User: The target is a putative quinol monooxygenase from Paenibacillaceae: MIIIHADLNVLPDKKEAFLEAVKPLIRASQAEKGCIRYTLMHEVGEEKLIYTFVEEWEDQAALDFHNATDHFITFDKLVPSLTSGKTMKVLTTTDTK

The starting nanobody, numbered sequentially, is: QVQLVESGGGLVQPGGRLRLSCAASGFAFSLYAMQWYRQSPGTERELVAAISGSGDTTDYGDSVKGRFTISRDNAKTTVYLEMNSLKPEDTATYYCSAFLTFFRYWGRGTQVTVSS

In silico complex, binder last:
Amino acid sequence: MIIIHADLNVLPDKKEAFLEAVKPLIRASQAEKGCIRYTLMHEVGEEKLIYTFVEEWEDQAALDFHNATDHFITFDKLVPSLTSGKTMKVLTTTDTK
Amino acid sequence: QVQLVESGGGLVQPGGRLRLSCAASGFAFSLYAMQWYRQSPGTERELVAAISGSGDTTDYGDSVKGRFTISRDNAKTTVYLEMNSLKPEDTATYYCSAFLTFFRYWGRGTQVTVSS
């Protein structure tokens, strides 16, 4: 299993545009074969607009497929205009489900 | 610190061959899709070849299909481009790229010149 936490610092004037754009990405990604989890999270009480994609993939093939999908590519092209920064943590484990 | 270092460029005659290498460090290489891009002066960067993190899936630009082969060695954290039947129009700076979800890294490039 591959686990990704991708933190995106969303521009204050782009918050609503970001949240609307992410919805079709989440729905389509959750329907992918090999997607265990695909969610967008925000820390309760955090005033900074830091949103975290929490992604869990069965294997590398599932992740490779996701990165080539139209729904991912379309959203990825918007990220530079909606965000001021990003960080990522990636973990691999033998646990599934 | 993420680093991508290209090597193997040079001057070659038409019909010749070269092998480019890109040594990677500072990231979980096997999780990243790897690509070769090229750029001639006055043009935009174009995709030459791509390989998935697993190595199972490859893709090629139409102008290089059948002549170029991308491969990777995850144990050596290195991606390769075998270039055969080189043409003058293949003359460009070749860039290695790594991509995983929202994150893309670039190397500094290596020059390939195909000329008689």

How does it sit?

Reply: Its CDR3 puts Phe102 among the target's Phe53, Phe72, Phe75 and Val79, with Leu100 and Phe103 against target Met88. In CDR1, Leu31 covers target strand residues, while CDR2 hydrogen-bonds to Asp64 on a target helix. All structures and binding outcomes here are computed, with no measurements behind them. Each step mutates the nanobody template, the best design so far, and the residues it contacts are the target's.

User: Gly53 makes a backbone hydrogen bond to Asp64, and Thr101 grazes Ile4, Glu55 and their neighbors. Is predicted binding preserved, improved or reduced following G53L+T101D?

Reply: Sharply reduced. No reliable pose emerges, so neither mutation can be singled out.

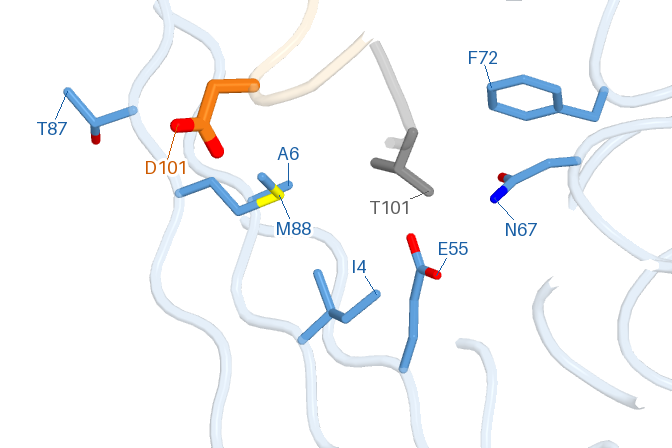
T101D overlaid on the template's pose near Ile4 and Glu55, with the old side chain gray, the new orange and target residues blue. The close-ups each come from a single predicted structure, whose polar contacts are dashed; the text goes by what most predictions agree on, which may be fewer bonds.

User: Ser54 touches Gln60 and hydrogen-bonds to Asp64, while Phe103 lies against Lys86, Thr87 and Met88. Does S54T+F103L improve predicted binding, or is it a liability?

Reply: It's a liability. Thr54 keeps serine's contacts, but Leu103 reaches only Met88, and the nanobody's Gly53 loses its hydrogen bond. Leucine probably covers the strand less well than a ring.

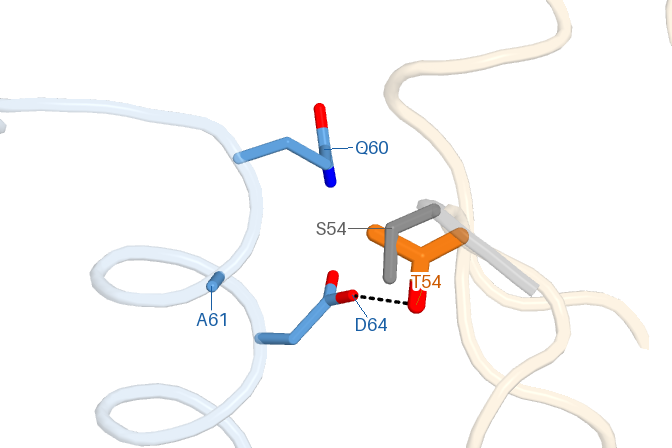
S54T beside target Gln60 and Asp64.

User: Thr57 has no steady contact, Gly53 bonds to Asp64, and Thr101 only brushes the target. Would G53L+T57R+T101D make a stronger or weaker binder?

Reply: Much weaker, by prediction. The pose is again unreliable, so adding Arg57 doesn't rescue that pair.

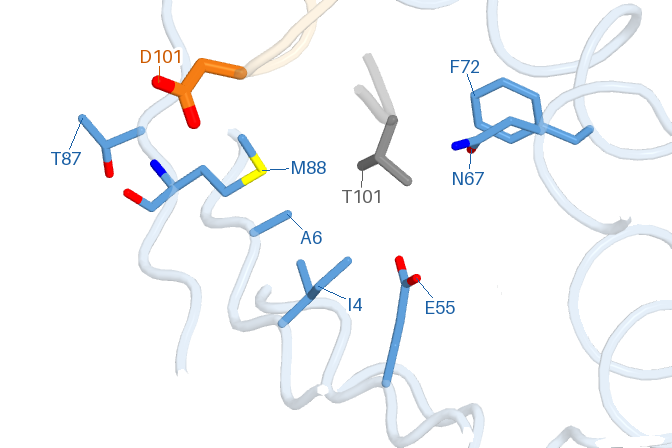
T101D overlaid on the template's pose near target Glu55 and Met88.

User: Leu31 covers Ile2, Val90 and Thr92, Thr101 makes glancing contact, and Phe102 occupies the aromatic cluster. Does L31P+T101R+F102Y strengthen the modelled hold?

Reply: No, it gets far weaker, with no dependable pose. Proline may distort CDR1, or arginine may crowd the interface, but these effects can't be separated.

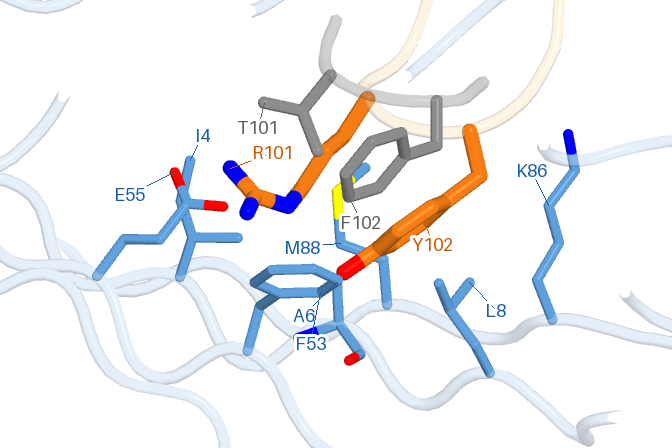
F102Y and T101R overlaid on the template's pose near target Phe53 and Glu55.

User: Phe99 rests on Asn67, Phe72 and Asp76, and Gly53 offers Asp64 only its backbone. Does G53L+F99K compromise predicted binding?

Reply: No, it's an improvement, and becomes the template. Leu53 keeps the backbone bond and adds packing against Gln60, Leu63 and Asp64. Lys99 trades ring contacts for a salt bridge with Asp76. Added surface and complementary charge may both help.

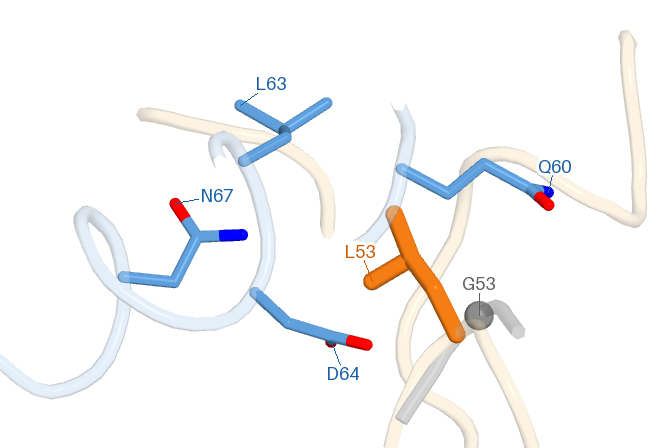
G53L beside target Gln60, Leu63 and Asp64.

User: Leu31 sits on Ile2, Val90 and Thr92, and Tyr32 skims Met88. Is L31I+Y32E a predicted gain in affinity?

Reply: No, predicted affinity drops steeply, leaving no trustworthy pose. Isoleucine's branching near the backbone may fit poorly, or glutamate may be unwelcome beside a nonpolar patch.

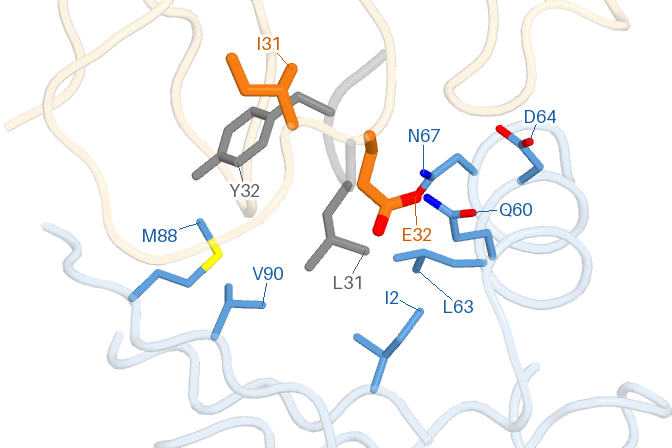
L31I and Y32E overlaid on the template's pose near target Ile2, Met88 and Val90.

User: Phe102 contacts Leu8, Val79 and the target's three clustered phenylalanines, and Leu31 covers its strand patch. What happens to predicted binding following L31H+F102V?

Reply: It is greatly reduced, and the pose is uncertain. Valine would probably underfill the pocket, while histidine brings polarity to a largely nonpolar surface.

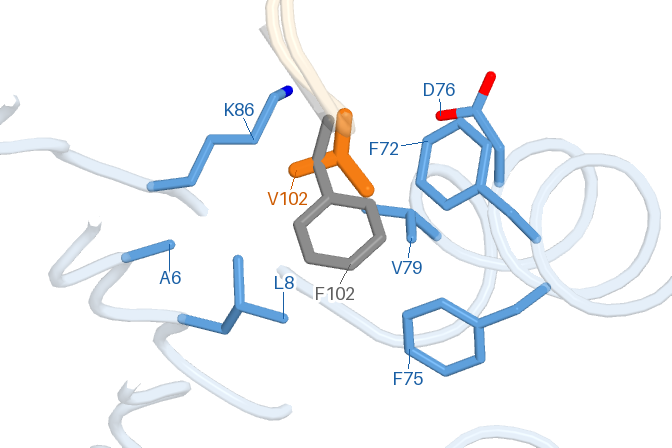
F102V among target Leu8, Phe72, Phe75 and Val79.

User: Leu53 lies against Gln60, Leu63 and Asp64, and Leu100 against Leu63, Met88 and Val90. Is L53N+L100S a help or a liability?

Reply: A severe predicted liability, with no convincing pose. Both replacements are polar, which likely strips the hydrophobic cover from target Leu63.

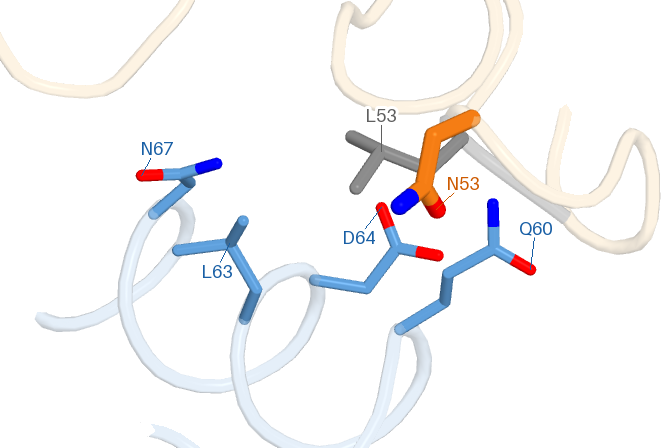
L53N overlaid on the template's pose near target Leu63 and Asp64.

User: Those same leucines both touch Leu63. Would L53F+L100F bind more strongly or more weakly?

Reply: Far more weakly, in the model. Phe100 adds Ile4, but the nanobody's Phe53 loses Leu63 and the backbone bond, and its Leu31 loses Ile2 and Thr92. The extra bulk seems to displace neighboring contacts.

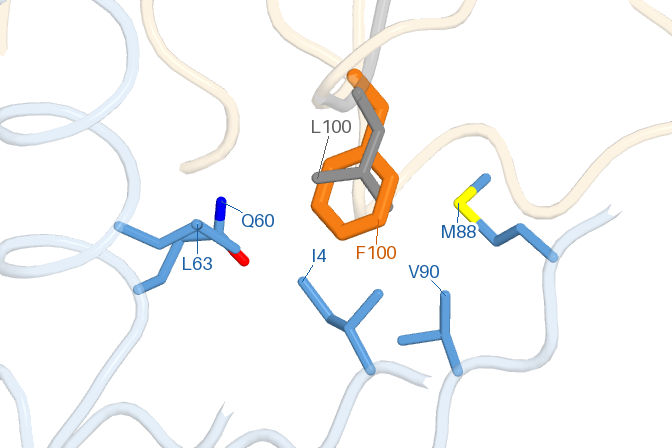
L100F among target Ile4, Leu63, Met88 and Val90.

User: Phe102 fills the pocket and makes a backbone bond to Lys86, while Phe103 spans Lys86 to Met88. Does F102Y+F103L strengthen the predicted hold?

Reply: No, it stays roughly where it was, and the template stands. Tyr102 remains in the pocket, losing the Lys86 bond but gaining one to target Tyr38. That may offset Leu103 touching only Met88.

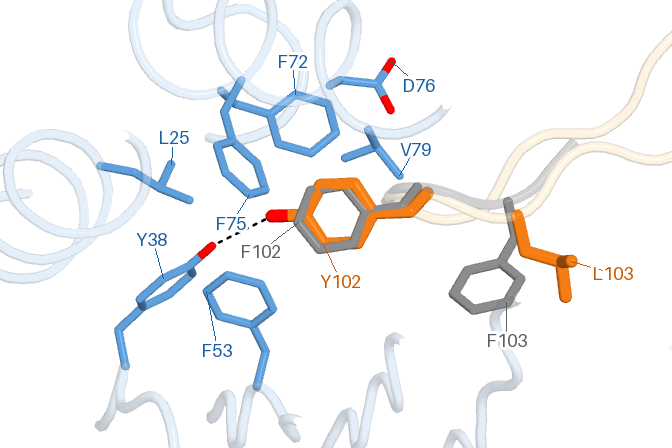
F102Y and F103L with target Tyr38, Phe53 and Phe72.

User: Ser54 now makes just a backbone bond to Asp64, and Thr57 has no lasting partner. Does S54T+T57R compromise predicted binding?

Reply: No, it improves it, and both carry forward. Thr54 adds a second Asp64 bond and touches Gln60, while the nanobody's Ser52 also bonds to Asp64. Arg57 only grazes Asp64 and Ala68. The richer network around that carboxylate plausibly explains the gain.

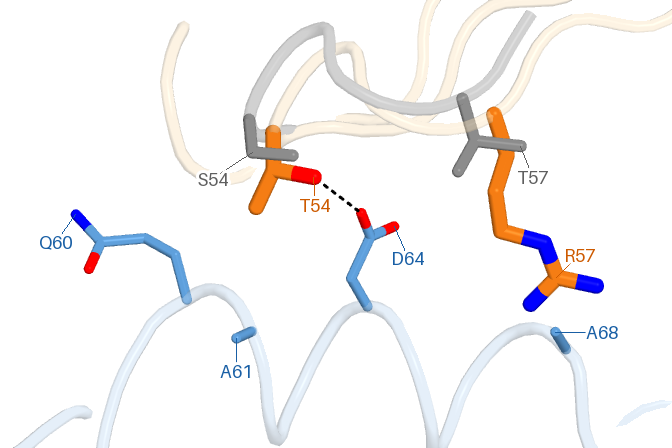
S54T and T57R near target Gln60, Asp64 and Ala68.

User: Ser52 bonds to Asp64, and Phe103 contacts Ala6 and Lys86 to Met88. Does S52H+F103Y gain predicted affinity?

Reply: No, the model shows a large loss. Tyr103 bonds to the backbone of Asp7 and Thr87, and His52 still bonds to Asp64. However, the nanobody's Leu53 and Thr54 lose their backbone bonds, and its Asp56 approaches the like-charged Asp64. Histidine may be too bulky for this network.

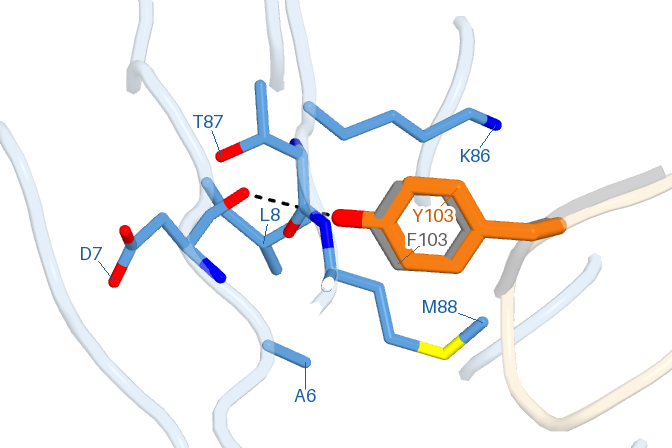
F103Y beside target Asp7, Thr87 and Met88.

User: Ala33 and Asp56 have no steady contacts, and Thr101 touches Ile4. Is predicted binding preserved, improved or reduced following A33S+D56G+T101D?

Reply: Improved, giving a new template. The contacts don't explain it: Ser33 and Gly56 have no steady partners, and Asp101 sits near the like-charged Glu55. Removing Asp56 might ease repulsion from Asp64. Leu53 and Asp101 fare badly together in the starting design yet coexist here, so context evidently matters.

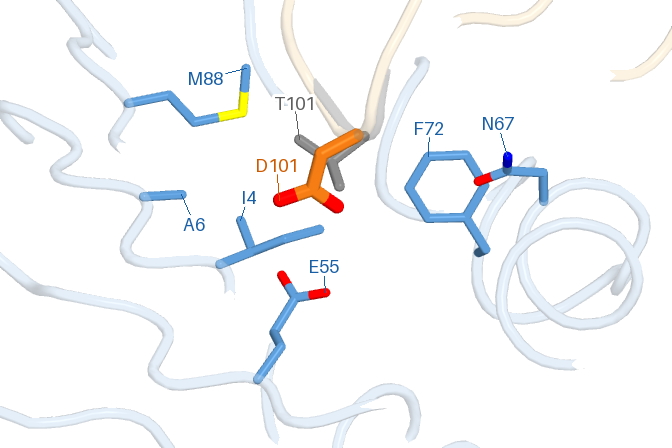
T101D near target Ile4 and Glu55.

User: Leu31 touches Ile2, Gln60, Val90 and Thr92, Ser52 bonds to Asp64, and Leu100 meets Leu63, Met88 and Val90. Does L31Y+S52A+L100I help or hurt?

Reply: It's predicted to hurt badly, with no credible pose. Alanine removes a hydrogen-bonding hydroxyl and both leucine sites change shape, so any of them could contribute.

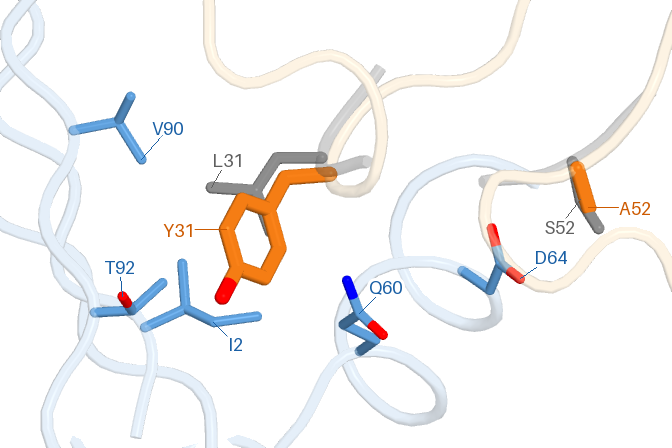
L31Y and S52A overlaid on the template's pose near target Ile2, Asp64 and Val90.

User: With Leu31 on that patch and Phe103 on Ala6 and Lys86 to Met88, would L31F+F103L give a stronger or weaker binder?

Reply: A much weaker one is predicted. The pose shifts, Phe31 keeps only Ile2 and Val90, Leu103 has no steady contact, and the nanobody's Phe102 loses its Lys86 bond. Both strand contacts appear to loosen.

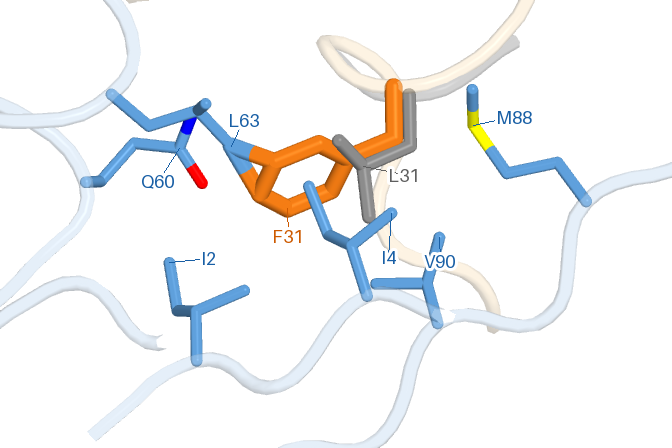
L31F near target Ile2 and Val90, with the old binder overlaid on the new pose.

User: Leu31 and Leu100 share Val90, and Leu100 also reaches Leu63 and Met88. Does L31F+L100M strengthen the modelled hold?

Reply: No, it weakens greatly. Phe31 retains leucine's partners, Met100 swaps Leu63 for Ile4, and the nanobody's Phe103 loses Ala6. Such modest changes don't fully explain the drop.

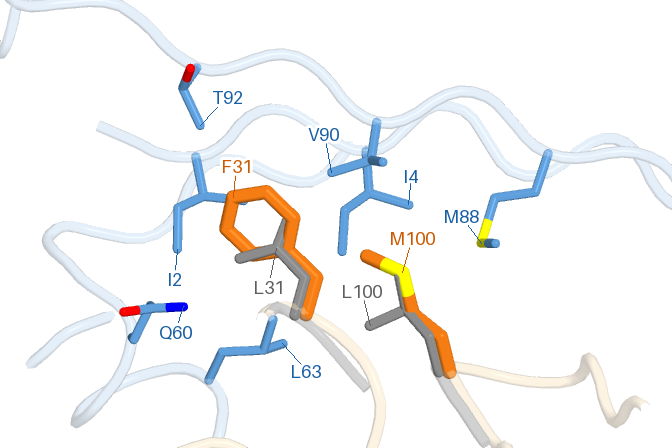
L31F and L100M near target Ile2, Ile4, Leu63 and Val90.

User: Leu100 sits on Leu63, Met88 and Val90, and Asp101 lies near Glu55. Does L100K+D101A compromise predicted binding?

Reply: Yes, severely, and no reliable pose remains. Burying lysine's charge among nonpolar residues probably outweighs any relief from removing aspartate.

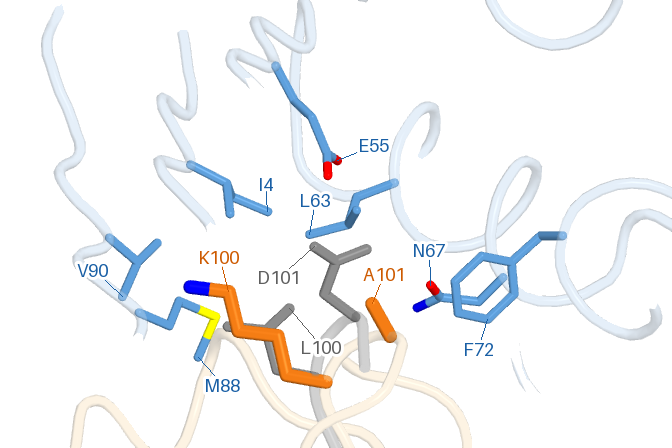
D101A and L100K overlaid on the template's pose near target Glu55, Leu63 and Met88.

User: Which design is best overall?

Reply: The one carrying A33S+G53L+S54T+D56G+T57R+F99K+T101D, predicted to bind far better than the start, with a confidently modelled interface: QVQLVESGGGLVQPGGRLRLSCAASGFAFSLYSMQWYRQSPGTERELVAAISLTGGRTDYGDSVKGRFTISRDNAKTTVYLEMNSLKPEDTATYYCSAKLDFFRYWGRGTQVTVSS

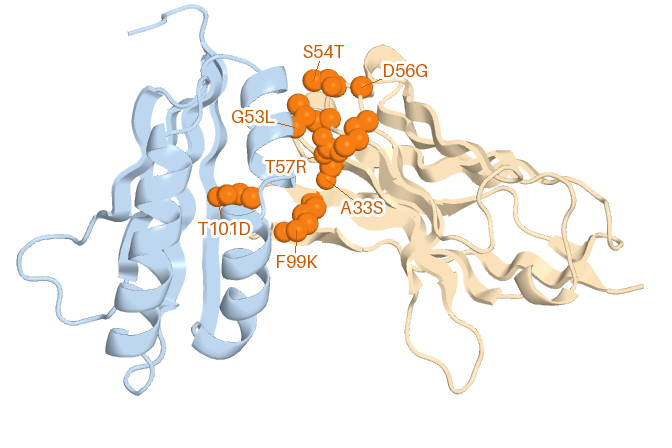
The final complex, with the target pale blue, the nanobody pale orange and changed side chains as orange spheres.

User: What does this target want from a binder?

Reply: The predictions favor an aromatic ring at nanobody position 102, either phenylalanine or tyrosine, for the pocket around target Phe72, and phenylalanine at 103 along Lys86 to Met88. They favor leucine at 31 and 100 over the nonpolar strand surface. Every variant replacing either fares much worse, though always alongside other mutations.

On the helices, they favor small hydroxyl side chains at nanobody positions 52 and 54 for target Asp64, leucine at 53 against Leu63, and lysine at 99 opposite Asp76. They disfavor polar or charged replacements for the leucines, a small residue at 102, and extra bulk that disturbs the hydrogen bonds to Asp64.